Interviewer: What is the target, and where does the binder sit?

Designer: It is a glutaredoxin domain-containing protein from Lachnospiraceae. The binder, a nanobody, covers a hydrophobic helix face and the neighbouring loops. All structures and outcomes here are computed predictions, not measurements.

Interviewer: The target sequence is: MNPAKPEVAEVFMNQELKLLTTFHCSKCKQVKKELMDAGISYVECPADEKSGIELVVKYRVMTAPALFIPESEESYRYITDFSEILKYIHENA

The starting nanobody is: QVQLVESGGGLAQAGGSLRLSCAASGRISKNYVIAWFRQPPGKEREFVAAGHDSTPRPYYADSVKGRFTISRDNAKNTVYLQMNSLKPEDTAVYYCAAIMIDEEDDFVIRIYWGQGTQVTVSS

Numbering sequentially along each chain, what touches what?

Designer: The binder's V33, F37, I99, I111 and W113 cover the target's helical I53, V56 and V57. In CDR2, H52 meets target D48. In CDR3, I101 and F107 reach the target loop from T22 to C25, while I109 pairs backbones with target M62.

Interviewer: Evaluate A35R, in CDR1: better binder, worse binder, or equivalent?

Designer: A worse binder, as predicted. A35 only grazes target I53, and with arginine no reliable pose emerges. A long, charged side chain probably fits poorly beside that hydrophobic residue.

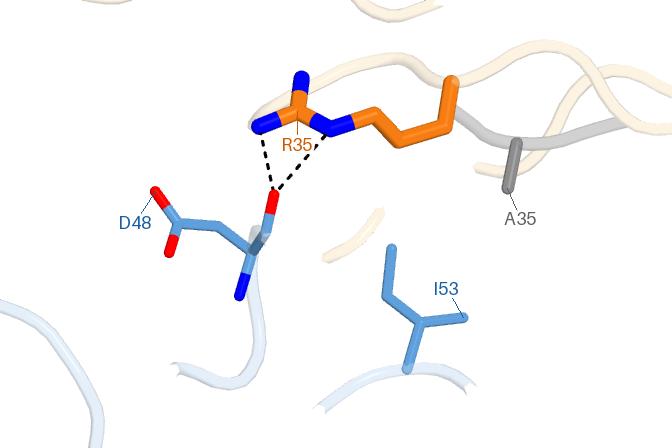
A35R near target D48 and I53, with the old side chain gray, the new one orange and target residues blue. Only one of the repeated predictions is pictured each time, with dashes for its possible hydrogen bonds; a bond that most other predictions lack is treated as absent in the text.

Interviewer: Does the F107T variant bind less well than the running best?

Designer: No, it is predicted to bind far better, and it becomes the running best. Phenylalanine rests against target H24 and C25, whereas T107 makes a backbone hydrogen bond with target A64. Binder D106 also gains target T22 and C25, and binder I109 reaches A47. Removing the ring may let CDR3 settle closer.

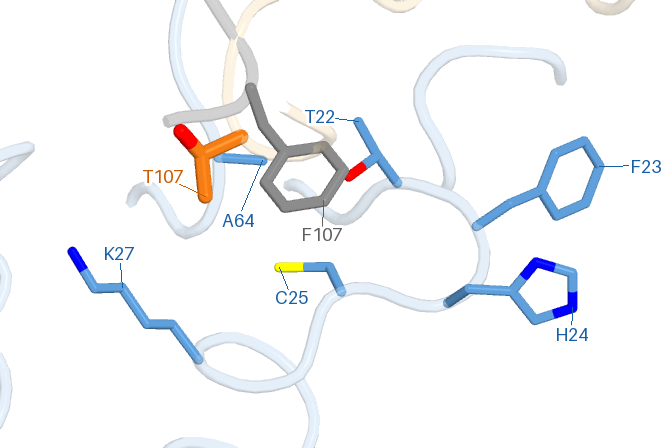
F107T with target T22 to C25, K27 and A64.

Interviewer: Is binding enhanced by H52S/D105E?

Designer: Yes, enhanced in the prediction, and both carry forward. Serine gives up histidine's hydrogen bond to target D48, and position 105 in CDR3 has no lasting contact either way. Binder E103 now hydrogen-bonds to target T22 and the H24 backbone, while the new bonds from D106 and T107 disappear. That exchange may help, but neither replacement can be credited alone.

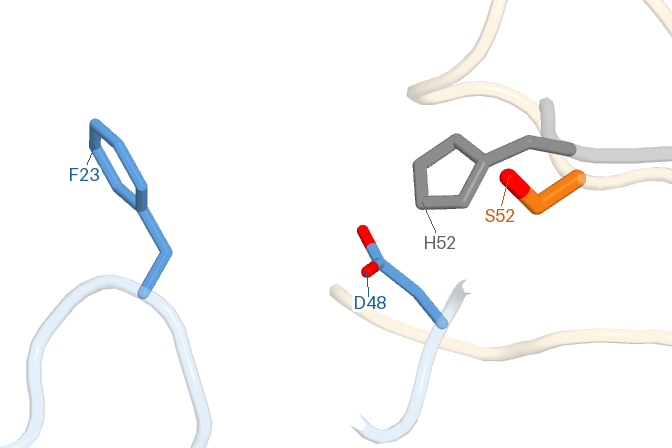
H52S with target F23 and D48.

Interviewer: Is binding lower or higher after I101F?

Designer: Predicted to be far lower. The ring keeps isoleucine's contacts with target T22 and A47 and adds D48, but binder E103 loses its bonds to T22 and H24. In this setting, the extra bulk seems to dislodge that neighbour.

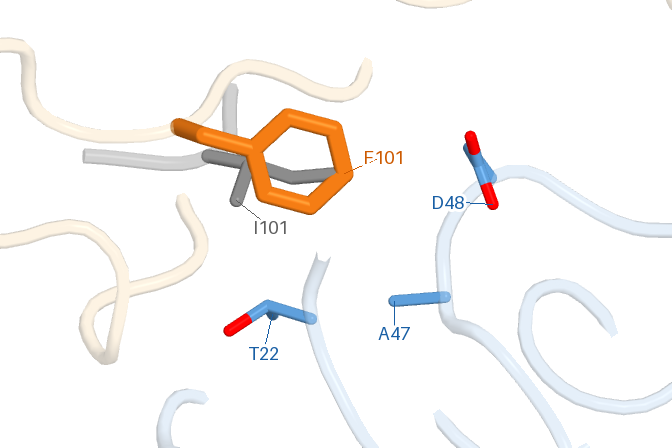
I101F with target T22, A47 and D48.

Interviewer: Is S54R/I101F better, worse or equivalent?

Designer: Worse, by prediction. In CDR2, S54 hardly reaches target D48, while arginine forms a salt bridge with it and leans on F23. F101 still touches target T22 and A47, but binder E103 again loses its hold, which may outweigh the new bridge.

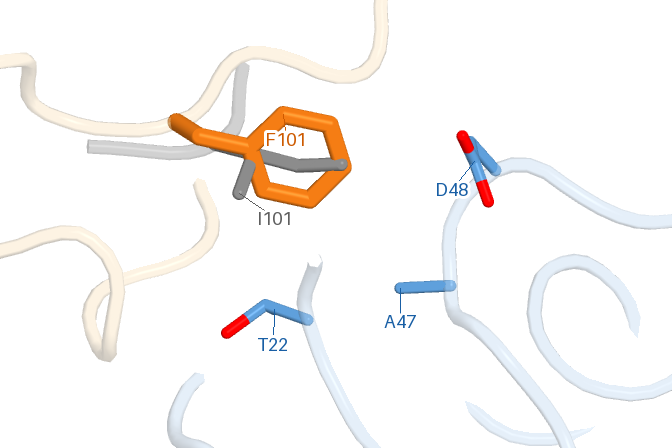
I101F beside target T22, A47 and D48.

Interviewer: Does D106S bind less well than the running best?

Designer: Yes, far less well in the model. At this step, D106 forms a salt bridge with target K27. S106 instead hydrogen-bonds to target T22 and H24, and binder E103 loses those partners. The negative charge plausibly helps keep CDR3 in register.

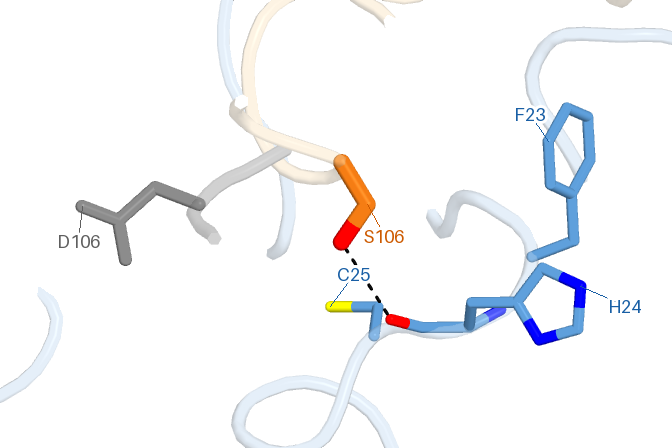
D106S, with the old binder laid onto the new pose, near target F23, H24 and C25.

Interviewer: Does E103Q enhance binding?

Designer: No, predicted binding is diminished. Glutamate bonds to target T22 and the backbone of H24 and C25, but glutamine finds no stable contact. Binder D106 moves onto that loop and abandons target K27. Backbone NH groups make a good site for a carboxylate, which may explain why a neutral amide substitutes poorly.

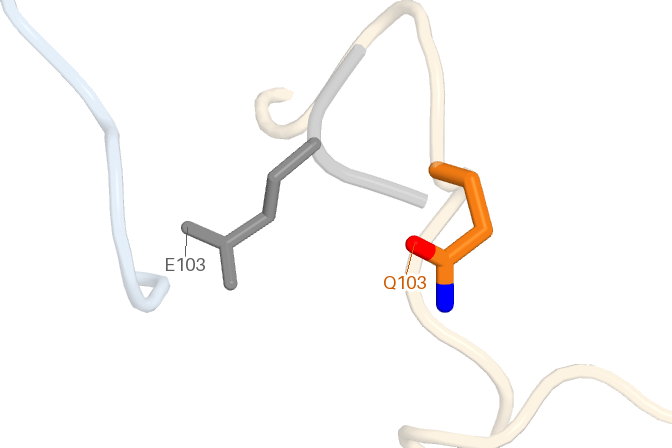
E103Q, with the old binder laid onto the new pose and no target residue near enough to draw.

Interviewer: Is binding lower or higher after V33H, in CDR1?

Designer: Lower, as computed. Valine touches target D48 and I53, and histidine keeps only D48. A small hydrophobic group probably suits I53 better than a polar ring does.

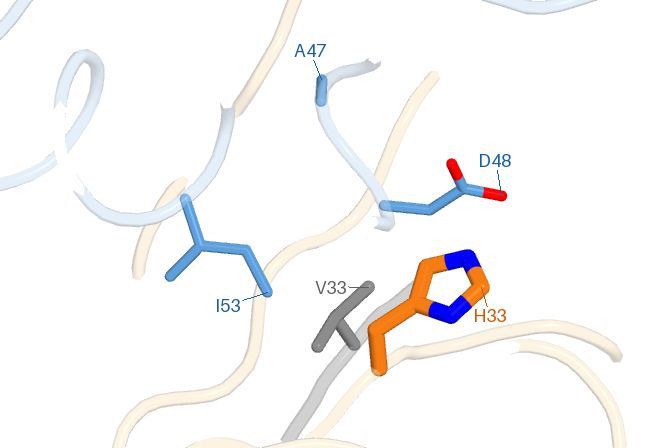
V33H with target A47, D48 and I53.

Interviewer: Evaluate I101L/D106N: better, worse or equivalent?

Designer: A far worse binder in the prediction. L101 keeps target T22 but loses A47. N106 trades the bridge to target K27 for hydrogen bonds along T22 to H24, where binder E103 loses its own. This resembles D106S, though either replacement could contribute.

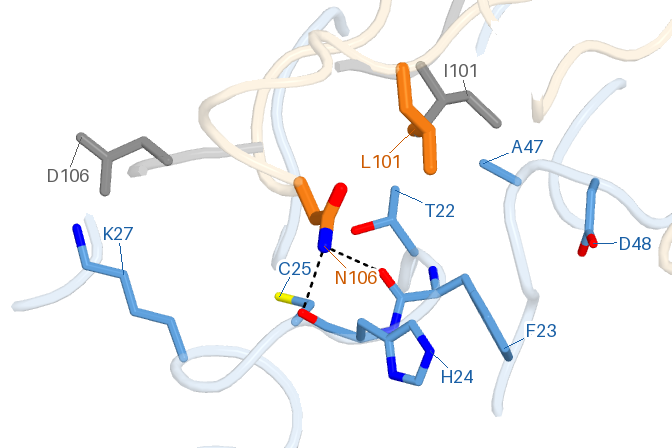
I101L/D106N with target T22 to C25, K27, A47 and D48.

Interviewer: Does I111M, in CDR3, bind less well?

Designer: Yes, it is expected to bind far less well. Isoleucine lies against target V56 and V57, while methionine shifts to M62, and binder E103 loses its bonds to T22 and H24. The branched side chain may brace CDR3 against the helix in a way that flexible methionine cannot.

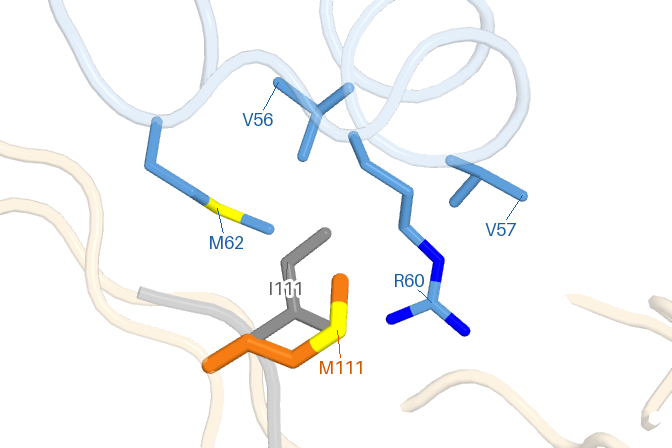
I111M with target V56, V57, R60 and M62.

Interviewer: Is binding enhanced by T107I/I109L?

Designer: No, greatly diminished in the model. Position 107 stays against target T22 and A64 but loses its hydrogen bonds to T22 and T63. L109 keeps the backbone pairing with target M62 but swaps V56 for A47. Binder E103 loses loop bonds too. The missing hydroxyl, the altered branching or both could be responsible.

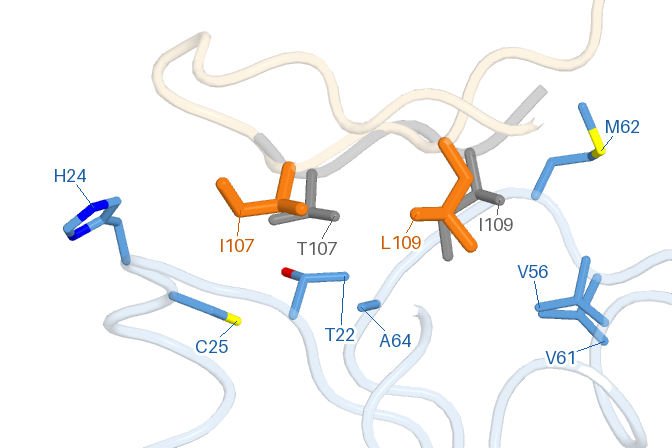
T107I/I109L with target T22, C25, V56, M62 and A64.

Interviewer: Is binding lower or higher after S54R/E104G?

Designer: Predicted to be higher, making this the running best. Arginine again bridges to target D48 and lies against F23, and this time binder E103 stays on the loop. Position 104 in CDR3 has no persistent contact before or after, though glycine might ease a turn. Their separate shares are unknown.

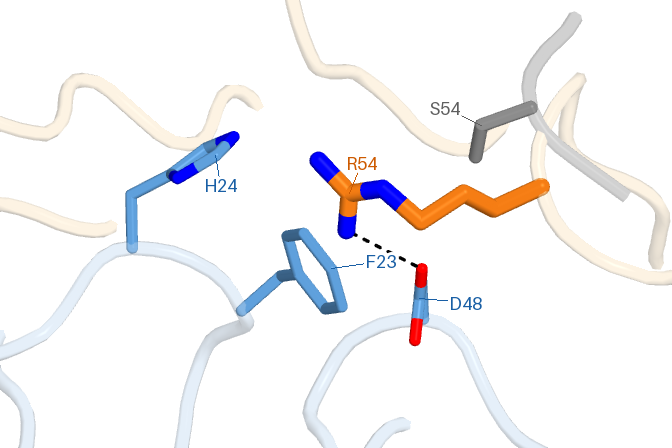
S54R with target F23, H24 and D48.

Interviewer: Does E103L make a better, worse or equivalent binder?

Designer: A worse one, as modelled. Leucine touches target F23 and H24 but cannot make glutamate's hydrogen bonds to T22 and the loop backbone. Together with E103Q, this suggests that the carboxylate itself matters.

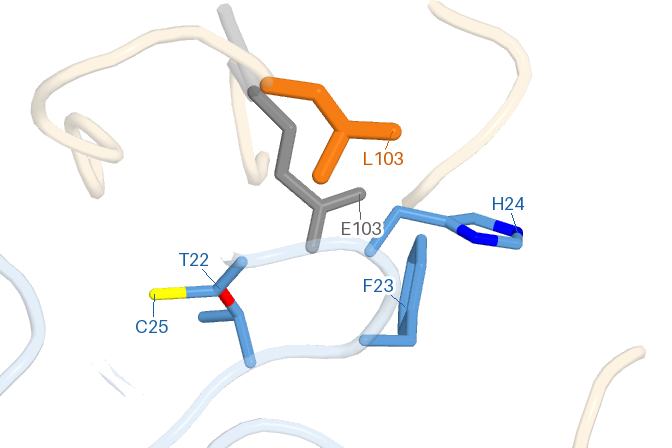
E103L with target T22, F23, H24 and C25.

Interviewer: Does I28L/I101F bind less well than the running best?

Designer: No, about as well in the prediction, so the running best stays. Position 28 in CDR1 makes no stable contact with either side chain. F101 adds target D48 to T22 and A47, now without breaking binder E103's bonds. The ring's cost apparently depends on its surroundings. Perhaps G104 gives it room, but that isn't isolated.

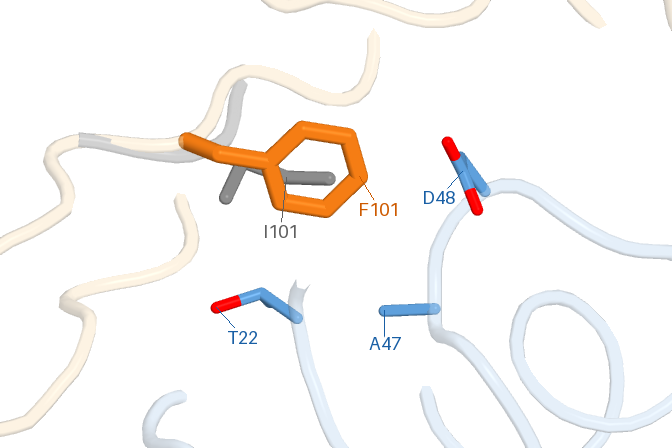
I101F alongside target T22, A47 and D48.

Interviewer: Is binding enhanced by E103L/D106S?

Designer: No, predicted binding is sharply diminished. L103 touches target F23 and H24 without hydrogen bonds, and S106 loses the bridge to K27 with nothing in return. The drop exceeds that for E103L alone, suggesting that D106 contributes in its own right.

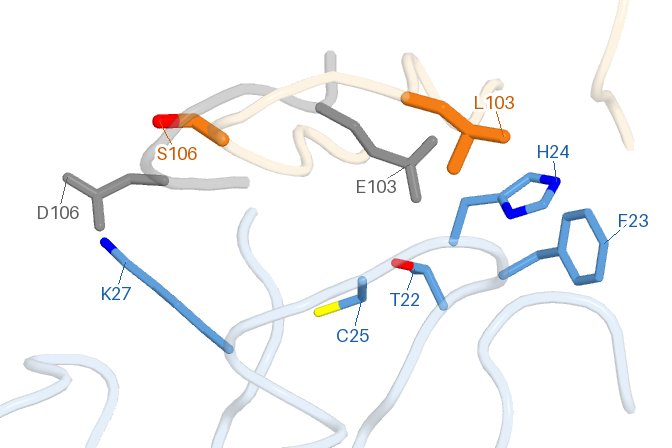
E103L/D106S with target T22 to C25 and K27.

Interviewer: Is binding lower or higher after I99V/I109L?

Designer: Far lower, as computed. The shorter V99 in CDR3 no longer reaches target I53, and L109 again leaves V56 for A47. Binder T107 also loses its hydrogen bond to target T22. Both replacements reduce contact with the helix, so neither can be blamed alone.

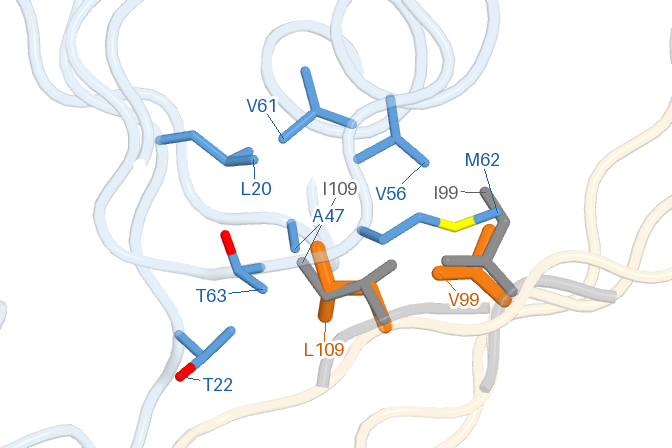
I99V/I109L with target T22, A47, V56, M62 and T63.

Interviewer: Which design is best overall?

Designer: The one carrying H52S/S54R/E104G/D105E/F107T. It is predicted to bind far better than the start, with moderate confidence in its interface.

Its sequence is: QVQLVESGGGLAQAGGSLRLSCAASGRISKNYVIAWFRQPPGKEREFVAAGSDRTPRPYYADSVKGRFTISRDNAKNTVYLQMNSLKPEDTAVYYCAAIMIDEGEDTVIRIYWGQGTQVTVSS

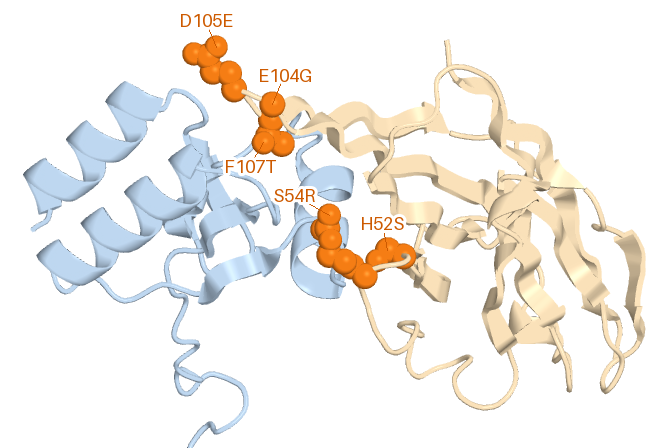
The whole final complex, with the target pale blue, the binder pale orange and side chains that differ from the start as orange spheres.

Interviewer: What does this target want from a binder?

Designer: The predictions favor branched hydrophobic side chains at binder V33, I99, I109 and I111, covering target I53, V56 and V57 alongside the framework's F37 and W113, with I109 pairing backbones with target M62.

Around the target's loops they favor specific polar partners: a carboxylate at binder 103 for T22 and the adjoining backbone, another at 106 for K27, and threonine at 107 for T22. Arginine at 54, favored together with glycine at 104, serves target D48 and F23. Isoleucine is the safer choice at 101, where phenylalanine at best breaks even.

They disfavor arginine at 35, histidine at 33, phenylalanine at 107, neutralizing 103 or 106, and reshaping the isoleucines that face the helix. They also suggest that a new contact is a poor bargain if it pulls binder E103 off the target's loop.